Designing a minibinder for a Maf-like protein

The target is a Maf-like protein from an unclassified member of Candidatus Micrarchaeota. Its binding site is broad, spanning several strands and the helices and loops beside them. The starting design, a 67-residue minibinder, pairs its first strand with a target strand and lays a helix across a largely hydrophobic surface.

Target sequence: MSEKLVLATASPYSIAVFKTLGIDFESESSDVDERFATRSTDPKEIVLLLARLKAECVAKKRSLDLVVGFDSVGCFEGRILEKPPSSQEAFERLKALSGKSFDFYTGVHLIDSGAGNAVSKLAQTRIQMRVLQDEEINNVRNARGVSTHSCCLWQNE

Starting binder sequence: EPLYRAERVNEEDVEATASPERRALSRLVADLATIGGVLELLFGPDAPDRRTAIRDTPDGFDLTPLN

Modelled complex:
């Protein structure tokens, strides 16, 4: 048995989270053009399509591996939320979401690269944020944007 | 106190030609990908230098930063 689990991602967060469960895996970035899901405003359609495209892109390069692709977006007050591009926008994001609830959509696509058998899954999660003080948000932003301290559990421990 | 609490609202297999084993794995993958995705959504492109505790709950997860 030489089947490997391959995550079609380069996300450090995703890699770190998967590592915490002791799952042996490889990761490989897919260069899927996200504009392929152009003009869809339905978060379910977006995440399912992108998850599948990422998994299929990586699976084409493999012969006997289990490939996993996934994608996610948030939805708050009718707007799709994407990751903030900078620490300042992360601060503004956390301030806007403090004490609020939002929906989070995850699409997953698993494919056996040789046989082509697949499953596509949609998961919807409600996230309730704790109320955060500005000082607390600043500490989170500074730690993420400027920290040079040792690795977190998810990166290299 | 956790930074957020997460509650699973809906889960469905949209396309499934894979074995029951792969379908069960897809559920675990969805939970892990959701945890990672929420972190990315909240903290942006910089990798965290912090440990985080992920706690399974009956209805979902919660996440507490560890220092």
């Amino acid at each position: 048995m030489s089947e490997k689990l391959v995550l079609a991602t380069a996300s450090p967060y995703s890699i770190a989270v998967f590592k915490t469960l002791g799952i042996d895996f490889e990761s490989e970035s897919s260069d899927v053009d996200e504009r392929f899901a152009t003009r869809s405003t339905d978060p379910k359609e977006i995440v399912l399509l992108l998850a599948r495209l990422k998994a299929e892109c990586v699976a084409k390069k493999r012969s006997l591996d289990l490939v996993v692709g996934f994608d996610s977006v948030g939805c708050f007050e009718g707007r799709i939320l994407e990751k903030p591009p900078s620490s300042q926008e992360a601060f503004e994001r956390l301030k806007a979401l403090s004490g609020k609830s939002f929906d989070f959509y995850t699409g997953v696509h698993l494919i056996d690269s040789g046989a082509g058998n697949a499953v596509s899954k949609l998961a919807q999660t409600r996230i309730q944020m704790r109320v955060l003080q500005d000082e607390e948000i600043n500490n989170v932003r500074n730690a993420r944007g400027v920290s040079t301290h040792s690795c977190c559990l998810w990166q290299n421990e | 106190e956790p930074l957020y609490r997460a509650e699973r609202v809906n889960e469905e297999d949209v396309e499934a030609t894979a074995s029951p084993e792969r379908r069960a794995l897809s559920r675990l993958v969805a939970d892990l990908a959701t945890i990672g995705g929420v972190l990315e959504l909240l903290f942006g492109p910089d990798a965290p230098d912090r440990r985080t505790a992920i706690r399974d709950t009956p209805d979902g997860f919660d996440l507490t930063p560890l220092n």

The structures and binding effects described here may be plausible, but all are computed rather than measured. Every substitution is in the binder, and each mutant is compared with its parent, the best design so far.

1. Is the binder predicted to be weaker or stronger with T52V? Stronger. In the binder's second strand, T52 only grazes target L153, whereas valine packs against target C152 and forms a backbone hydrogen bond with L153. Replacing a hydroxyl with a methyl keeps the branched shape that suits strands and probably fits this nonpolar spot better. This mutant becomes the parent.

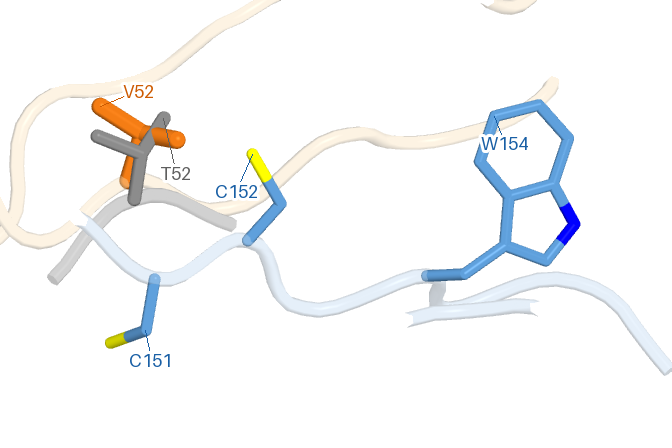
T52V beside target C151, C152 and W154, with the old side chain in gray, the new one in orange and target residues in blue. These views use one predicted model apiece and draw its polar contacts as dashes; some don't hold up in repeat predictions, and the text doesn't count them.

2. Does E12L improve the modelled affinity for the target? No, affinity holds about steady. Binder position 12, in the first strand, loses its packing against target L122 but keeps its backbone hydrogen bond to that residue. That bond needs no particular side chain, which may explain the tolerance. The parent stays.

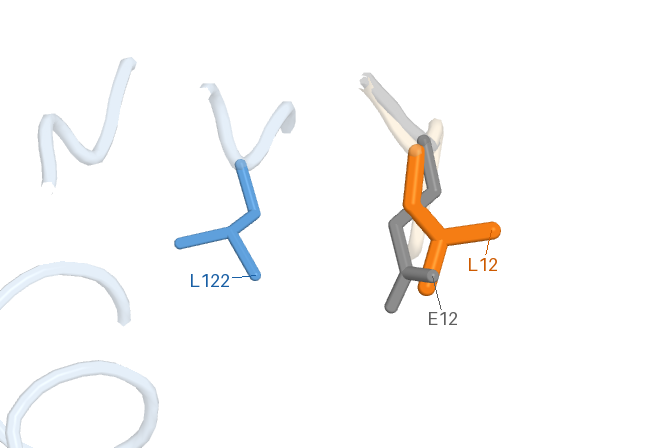
E12L next to target L122.

3. Is any binding benefit expected from L42Q with D46L? None; the pair is a predicted liability. In the binder's helix, L42 touches target L94 and M129, while the more polar glutamine retains only L94. In the following loop, leucine rests against target S87 but cannot replace the hydrogen bond from D46. Either loss could be responsible, and neither substitution is kept.

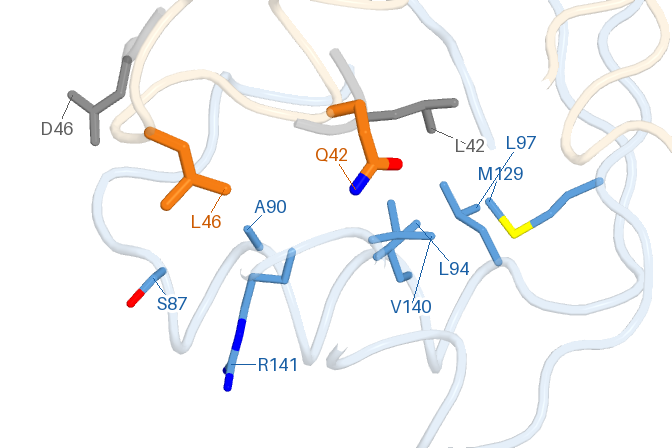
L42Q and D46L among target residues including S87, L94 and M129.

4. Can E12Y with L41E be regarded as beneficial for engaging the target? No, the pair is predicted to be detrimental. Tyrosine preserves both the backbone bond and the packing with target L122. On the binder's helix, L41 lies against target L81, F102 and F104; glutamate gives up F102 and gains a salt bridge with target R93. Placing a charge among these hydrophobic residues may cost more than the bridge repays, though the two substitutions are not separated here. The parent is unchanged.

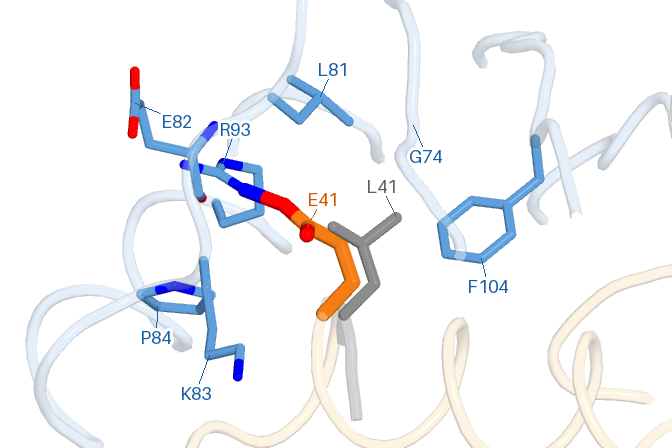
L41E with nearby target residues including L81, R93 and F104.

5. Weaker or stronger in the model: the binder with R22Y? Neither. Early in the binder's helix, R22 forms salt bridges with target E3 and D112 and touches target L66. Tyrosine instead hydrogen-bonds to D112 and packs against it and target N117 and V119, while binder E15 and T17 lose backbone bonds to the target. The gains and losses seem to cancel, and R22 stays.

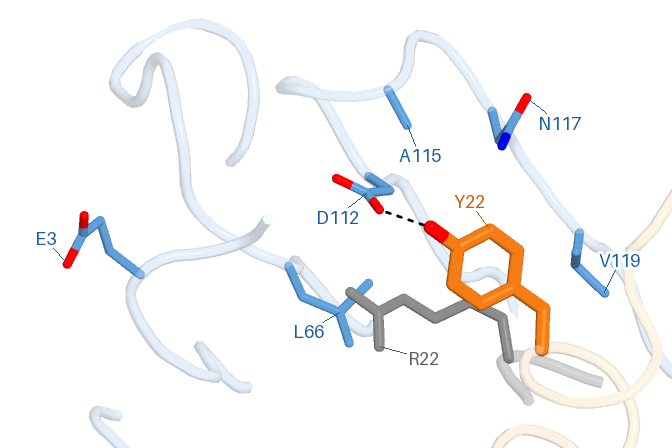
R22Y near target E3, L66, D112, N117 and V119.

6. Do E1R and A53E together raise the predicted affinity? No, it is essentially level. The binder's first residue still leans on target R130, although arginine brings like charges together. In the second strand, A53 only brushes target L153 and Q155, and glutamate reaches target H149 instead. These contacts appear to add up to little change, and the pair is not adopted.

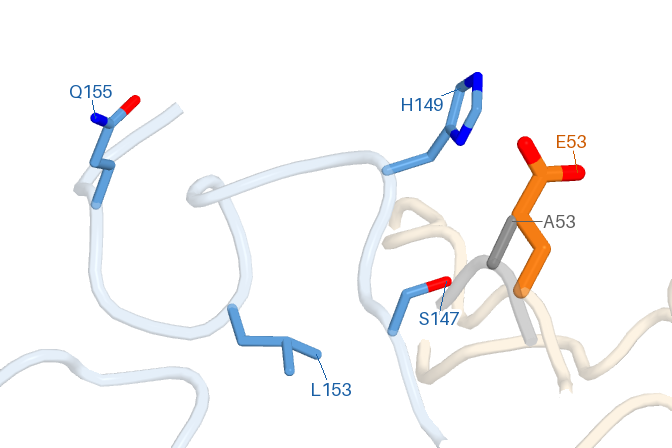
A53E with target S147, H149, L153 and Q155.

7. Is there a computed binding benefit from L41E with D49Q? No, the combination is a liability. Binder E41 again trades contact with target F102 for a salt bridge with target R93. In the binder's loop, D49 packs along target V146, S147 and T148 and hydrogen-bonds to the T148 backbone, whereas glutamine scarcely reaches them. Both mutants carrying L41E fare worse, which casts suspicion on it, but each has a second substitution. The parent stands.

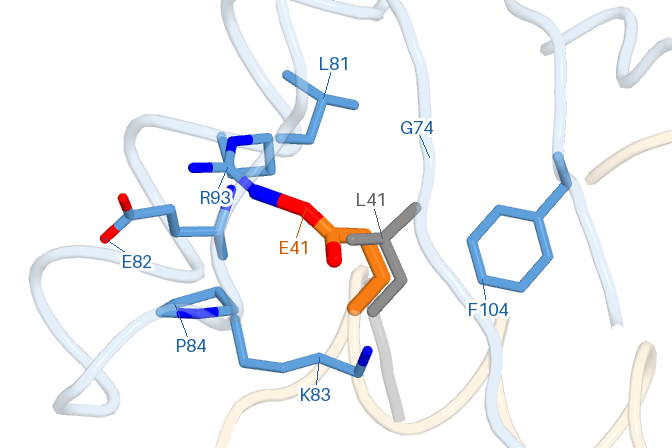
L41E surrounded by target residues including L81, K83, R93 and F104.

8. Can E12A with P48A be counted as helpful for modelled binding? No, the pair is inconsequential. Alanine at binder position 12 keeps the backbone bond to target L122 without the packing, as leucine does. In the binder's loop, A48 loses proline's backbone bond to target S150, stays against target Y13 and adds target P12. Neither original side chain seems essential, but the mutant does not replace the parent.

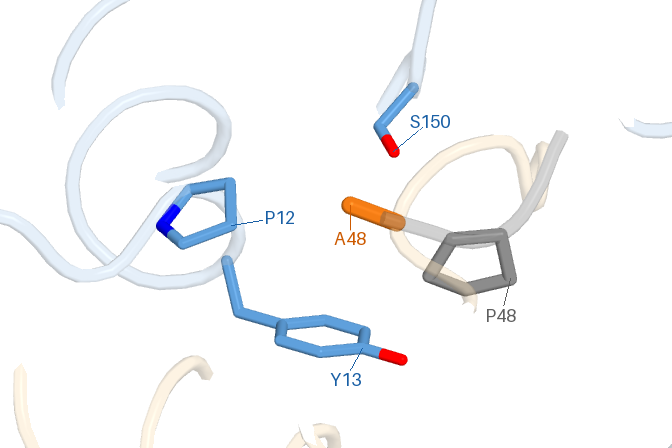
P48A beside target P12, Y13 and S150.

9. Is predicted binding weaker or stronger with E40A? Neither. On the binder's helix, E40 hydrogen-bonds to target S11 and packs against target Y13 and K83. Alanine keeps the packing and loses the bond, which may be worth little because water can satisfy the same polar groups. E40 is retained.

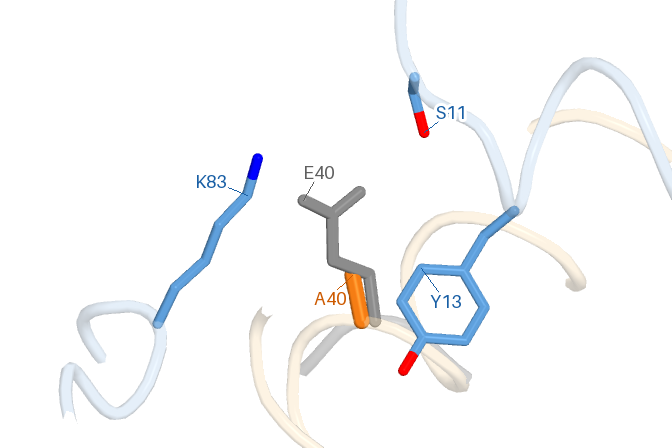
E40A with target S11, Y13 and K83.

10. Does the computed affinity improve with F43M and V52A? No, it drops. At the end of the binder's helix, methionine touches target Y13 and V140 just as F43 does, though with a more flexible side chain. Alanine at binder position 52 touches target W154 but loses valine's packing on target C152 and backbone bond with target L153. This undoes the contacts gained with T52V, a plausible cause, although F43M may contribute. Both are discarded.

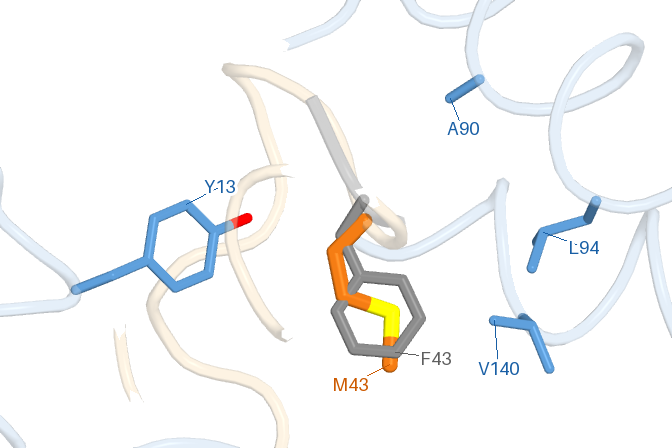
F43M among target Y13, A90, L94 and V140.

11. Any predicted binding benefit from P48R? No benefit, no harm. In the binder's loop, proline packs on target Y13 and makes a backbone bond to target S150, while arginine merely skims target P12 and Y13. Together with the alanine mutant, this suggests that the interface depends little on position 48. The parent carries on.

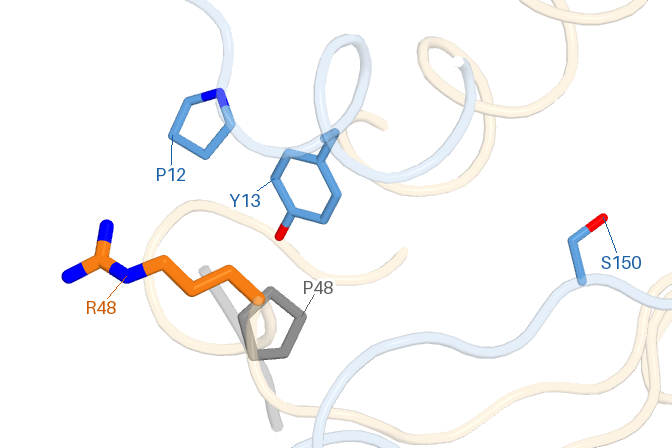
P48R near target P12, Y13 and S150.

12. Can L39K be considered beneficial for engagement of the target? No, it is predicted to make little difference. This position on the binder's helix packs against target Y13 with either side chain. Lysine's hydrocarbon stem can presumably stand in for leucine while its charged tip remains in water. L39 stays.

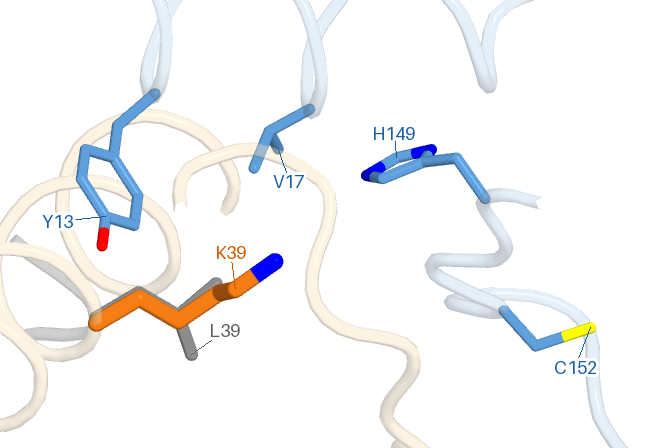
L39K with target Y13, V17, H149 and C152.

13. Is the binder expected to be weaker or stronger with Y4I? Neither. In the binder's first strand, both tyrosine and isoleucine pack against target I127 and M129. A sizeable hydrophobic side chain appears sufficient, with no need for a ring or hydroxyl. The substitution is not carried forward.

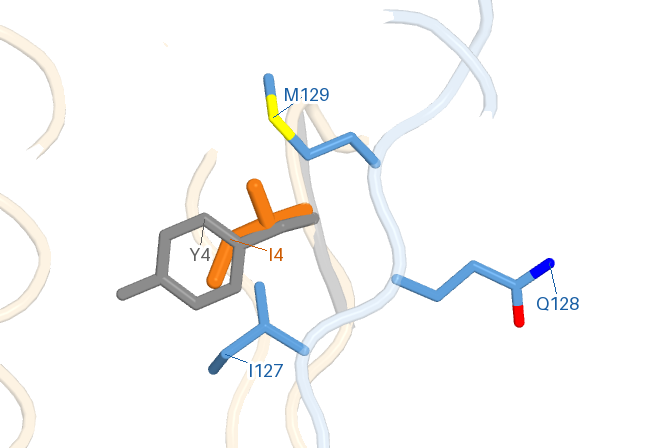
Y4I against target I127, Q128 and M129.

14. Does N10T improve the predicted affinity? No, affinity is about the same. Binder position 10 pairs with target Q124 through the backbone, and threonine preserves that hydrogen bond. As at position 12, the strand pairing seems to matter more than the side chain. The parent remains.

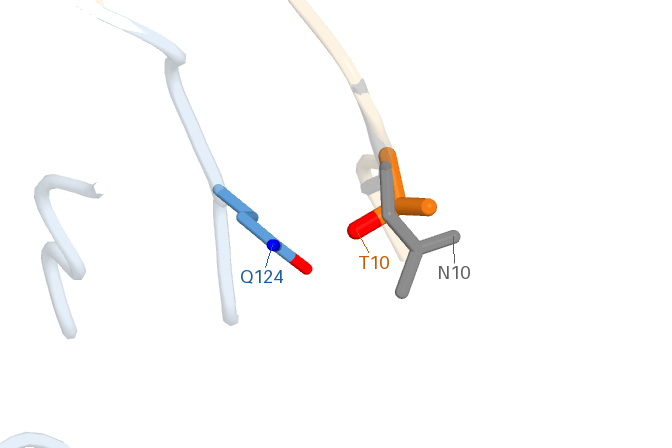
N10T beside target Q124.

15. Does the model show any binding benefit from V38Y? None; it is a severe liability. On the binder's helix, V38 sits against target F104 and I127. Tyrosine touches the same pair, but binder L3 and L42 lose contact with target M129, and binder Y4 loses I127. The ring is probably too large for the space and pushes neighboring parts of the interface apart. V38 is kept.

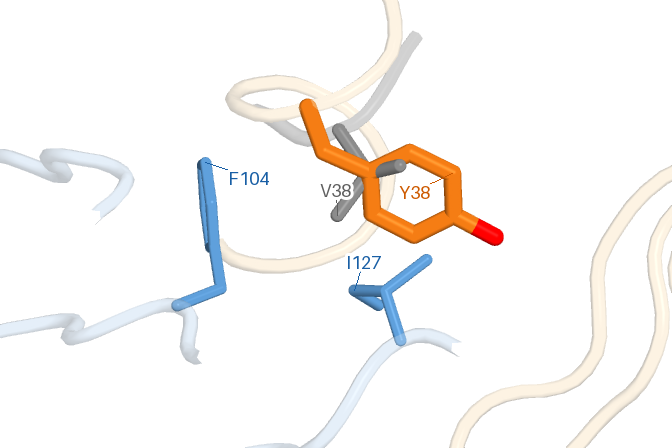
V38Y against target F104 and I127.

16. Can A6G be regarded as beneficial for predicted binding? No, it is highly detrimental. In the binder's first strand, alanine and glycine alike make only glancing contact with target T125, R126 and I127, so the local contacts do not explain the result. Glycine's flexibility may destabilize the strand, and the loss of packing on target L110 by binder S26 and V29 hints at a wider shift. The parent is retained.

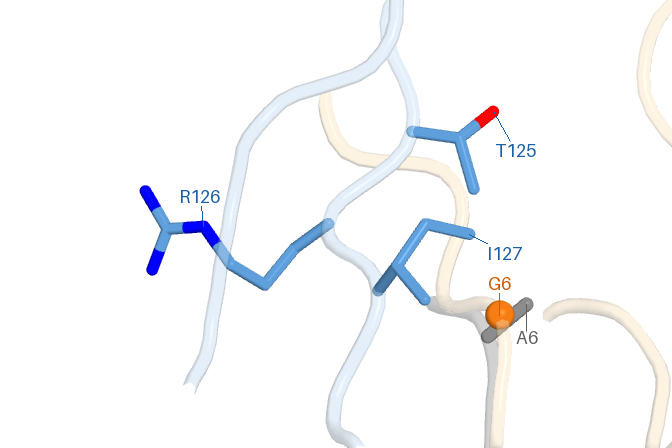
A6G alongside target T125, R126 and I127.

17. Weaker or stronger, by prediction: the binder with E1R and G36I? Stronger. Binder R1 stays against target R130 despite their like charges. In the binder's helix, G36 hardly reaches target Y13 and V17, whereas isoleucine packs against both and against target S14 and F18. Binder E15 and T17 lose backbone bonds to the target. Filling a hydrophobic gap is a plausible explanation for the gain, especially as the earlier E1R mutant is neutral, but neither substitution is tested alone. Both join T52V in the new parent.

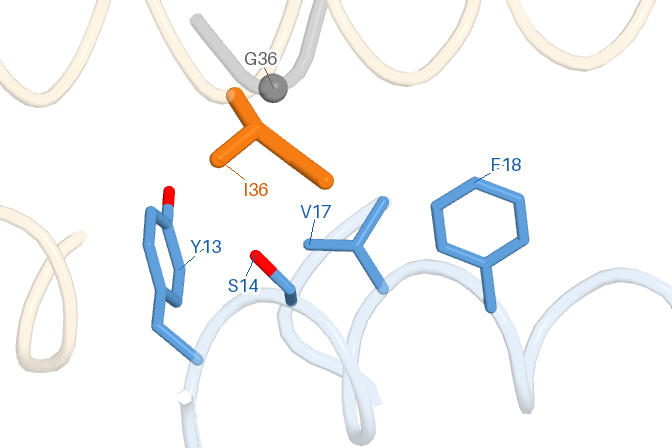
G36I among target Y13, S14, V17 and F18.

18. Do R22A and S26A improve the modelled affinity? No, affinity falls. On the binder's helix, A22 loses the salt bridges to target E3 and D112 and the packing on target L66. Binder S26 packs against target L110 and K121, which alanine only grazes. Since R22Y is tolerated without salt bridges, lost contact in general may matter more than lost charge, and the cost cannot be assigned to one position. The parent is kept.

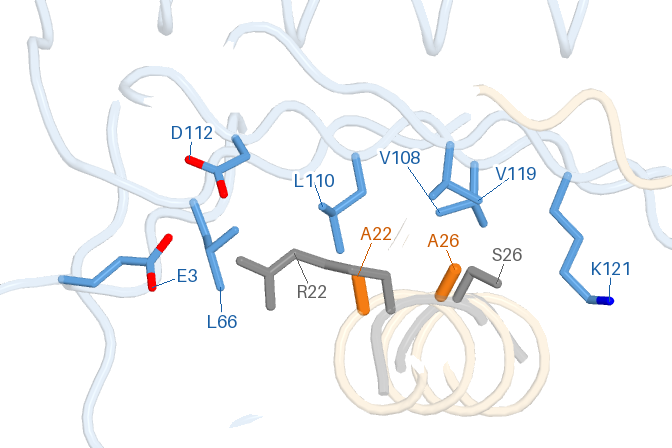
R22A and S26A with target residues including E3, L66, L110, D112 and K121.

The best design overall is mutant 17, carrying E1R, G36I and T52V. It is predicted to bind far better than the starting design, with a confidently modelled interface.

Final binder sequence: RPLYRAERVNEEDVEATASPERRALSRLVADLATIIGVLELLFGPDAPDRRVAIRDTPDGFDLTPLN

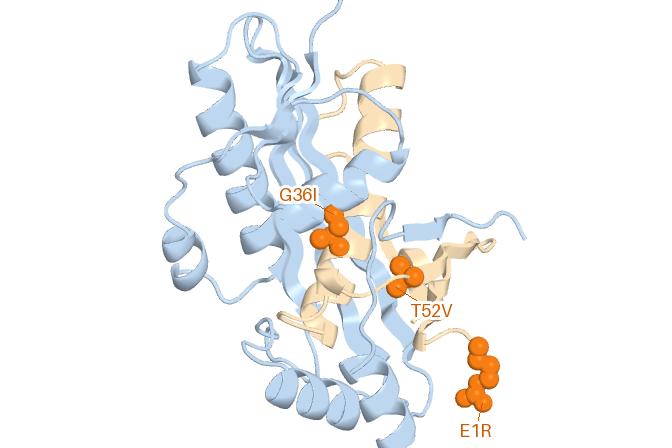
The final complex, with the target in pale blue, the binder in pale orange and the side chains that differ from the start as orange spheres.

The predictions favor a binder that pairs strands with the target in two places and packs a hydrophobic helix against it. The binder's first strand hydrogen-bonds along target L122 to R130 and tolerates different side chains at positions 10 and 12, with tyrosine or isoleucine at 4. Its second strand pairs with target C151 to Q155, where valine at 52 is preferred to threonine. On the helix, the favored arrangement has isoleucine at 36 against target Y13, V17 and F18, a compact valine at 38 against target F104 and I127, and leucines at 41 and 42 against target F102 and M129 respectively. Position 22 accepts arginine or tyrosine reaching target D112, while 39, 40 and 48 are forgiving.

The predictions argue most strongly against glycine at binder position 6 and a bulky ring at 38. Less certainly, because the evidence comes from paired substitutions, they disfavor charged or polar residues at 41 and 42, removing the hydrogen-bonding aspartates at 46 and 49, and trimming 52, or 22 and 26 together, to alanine.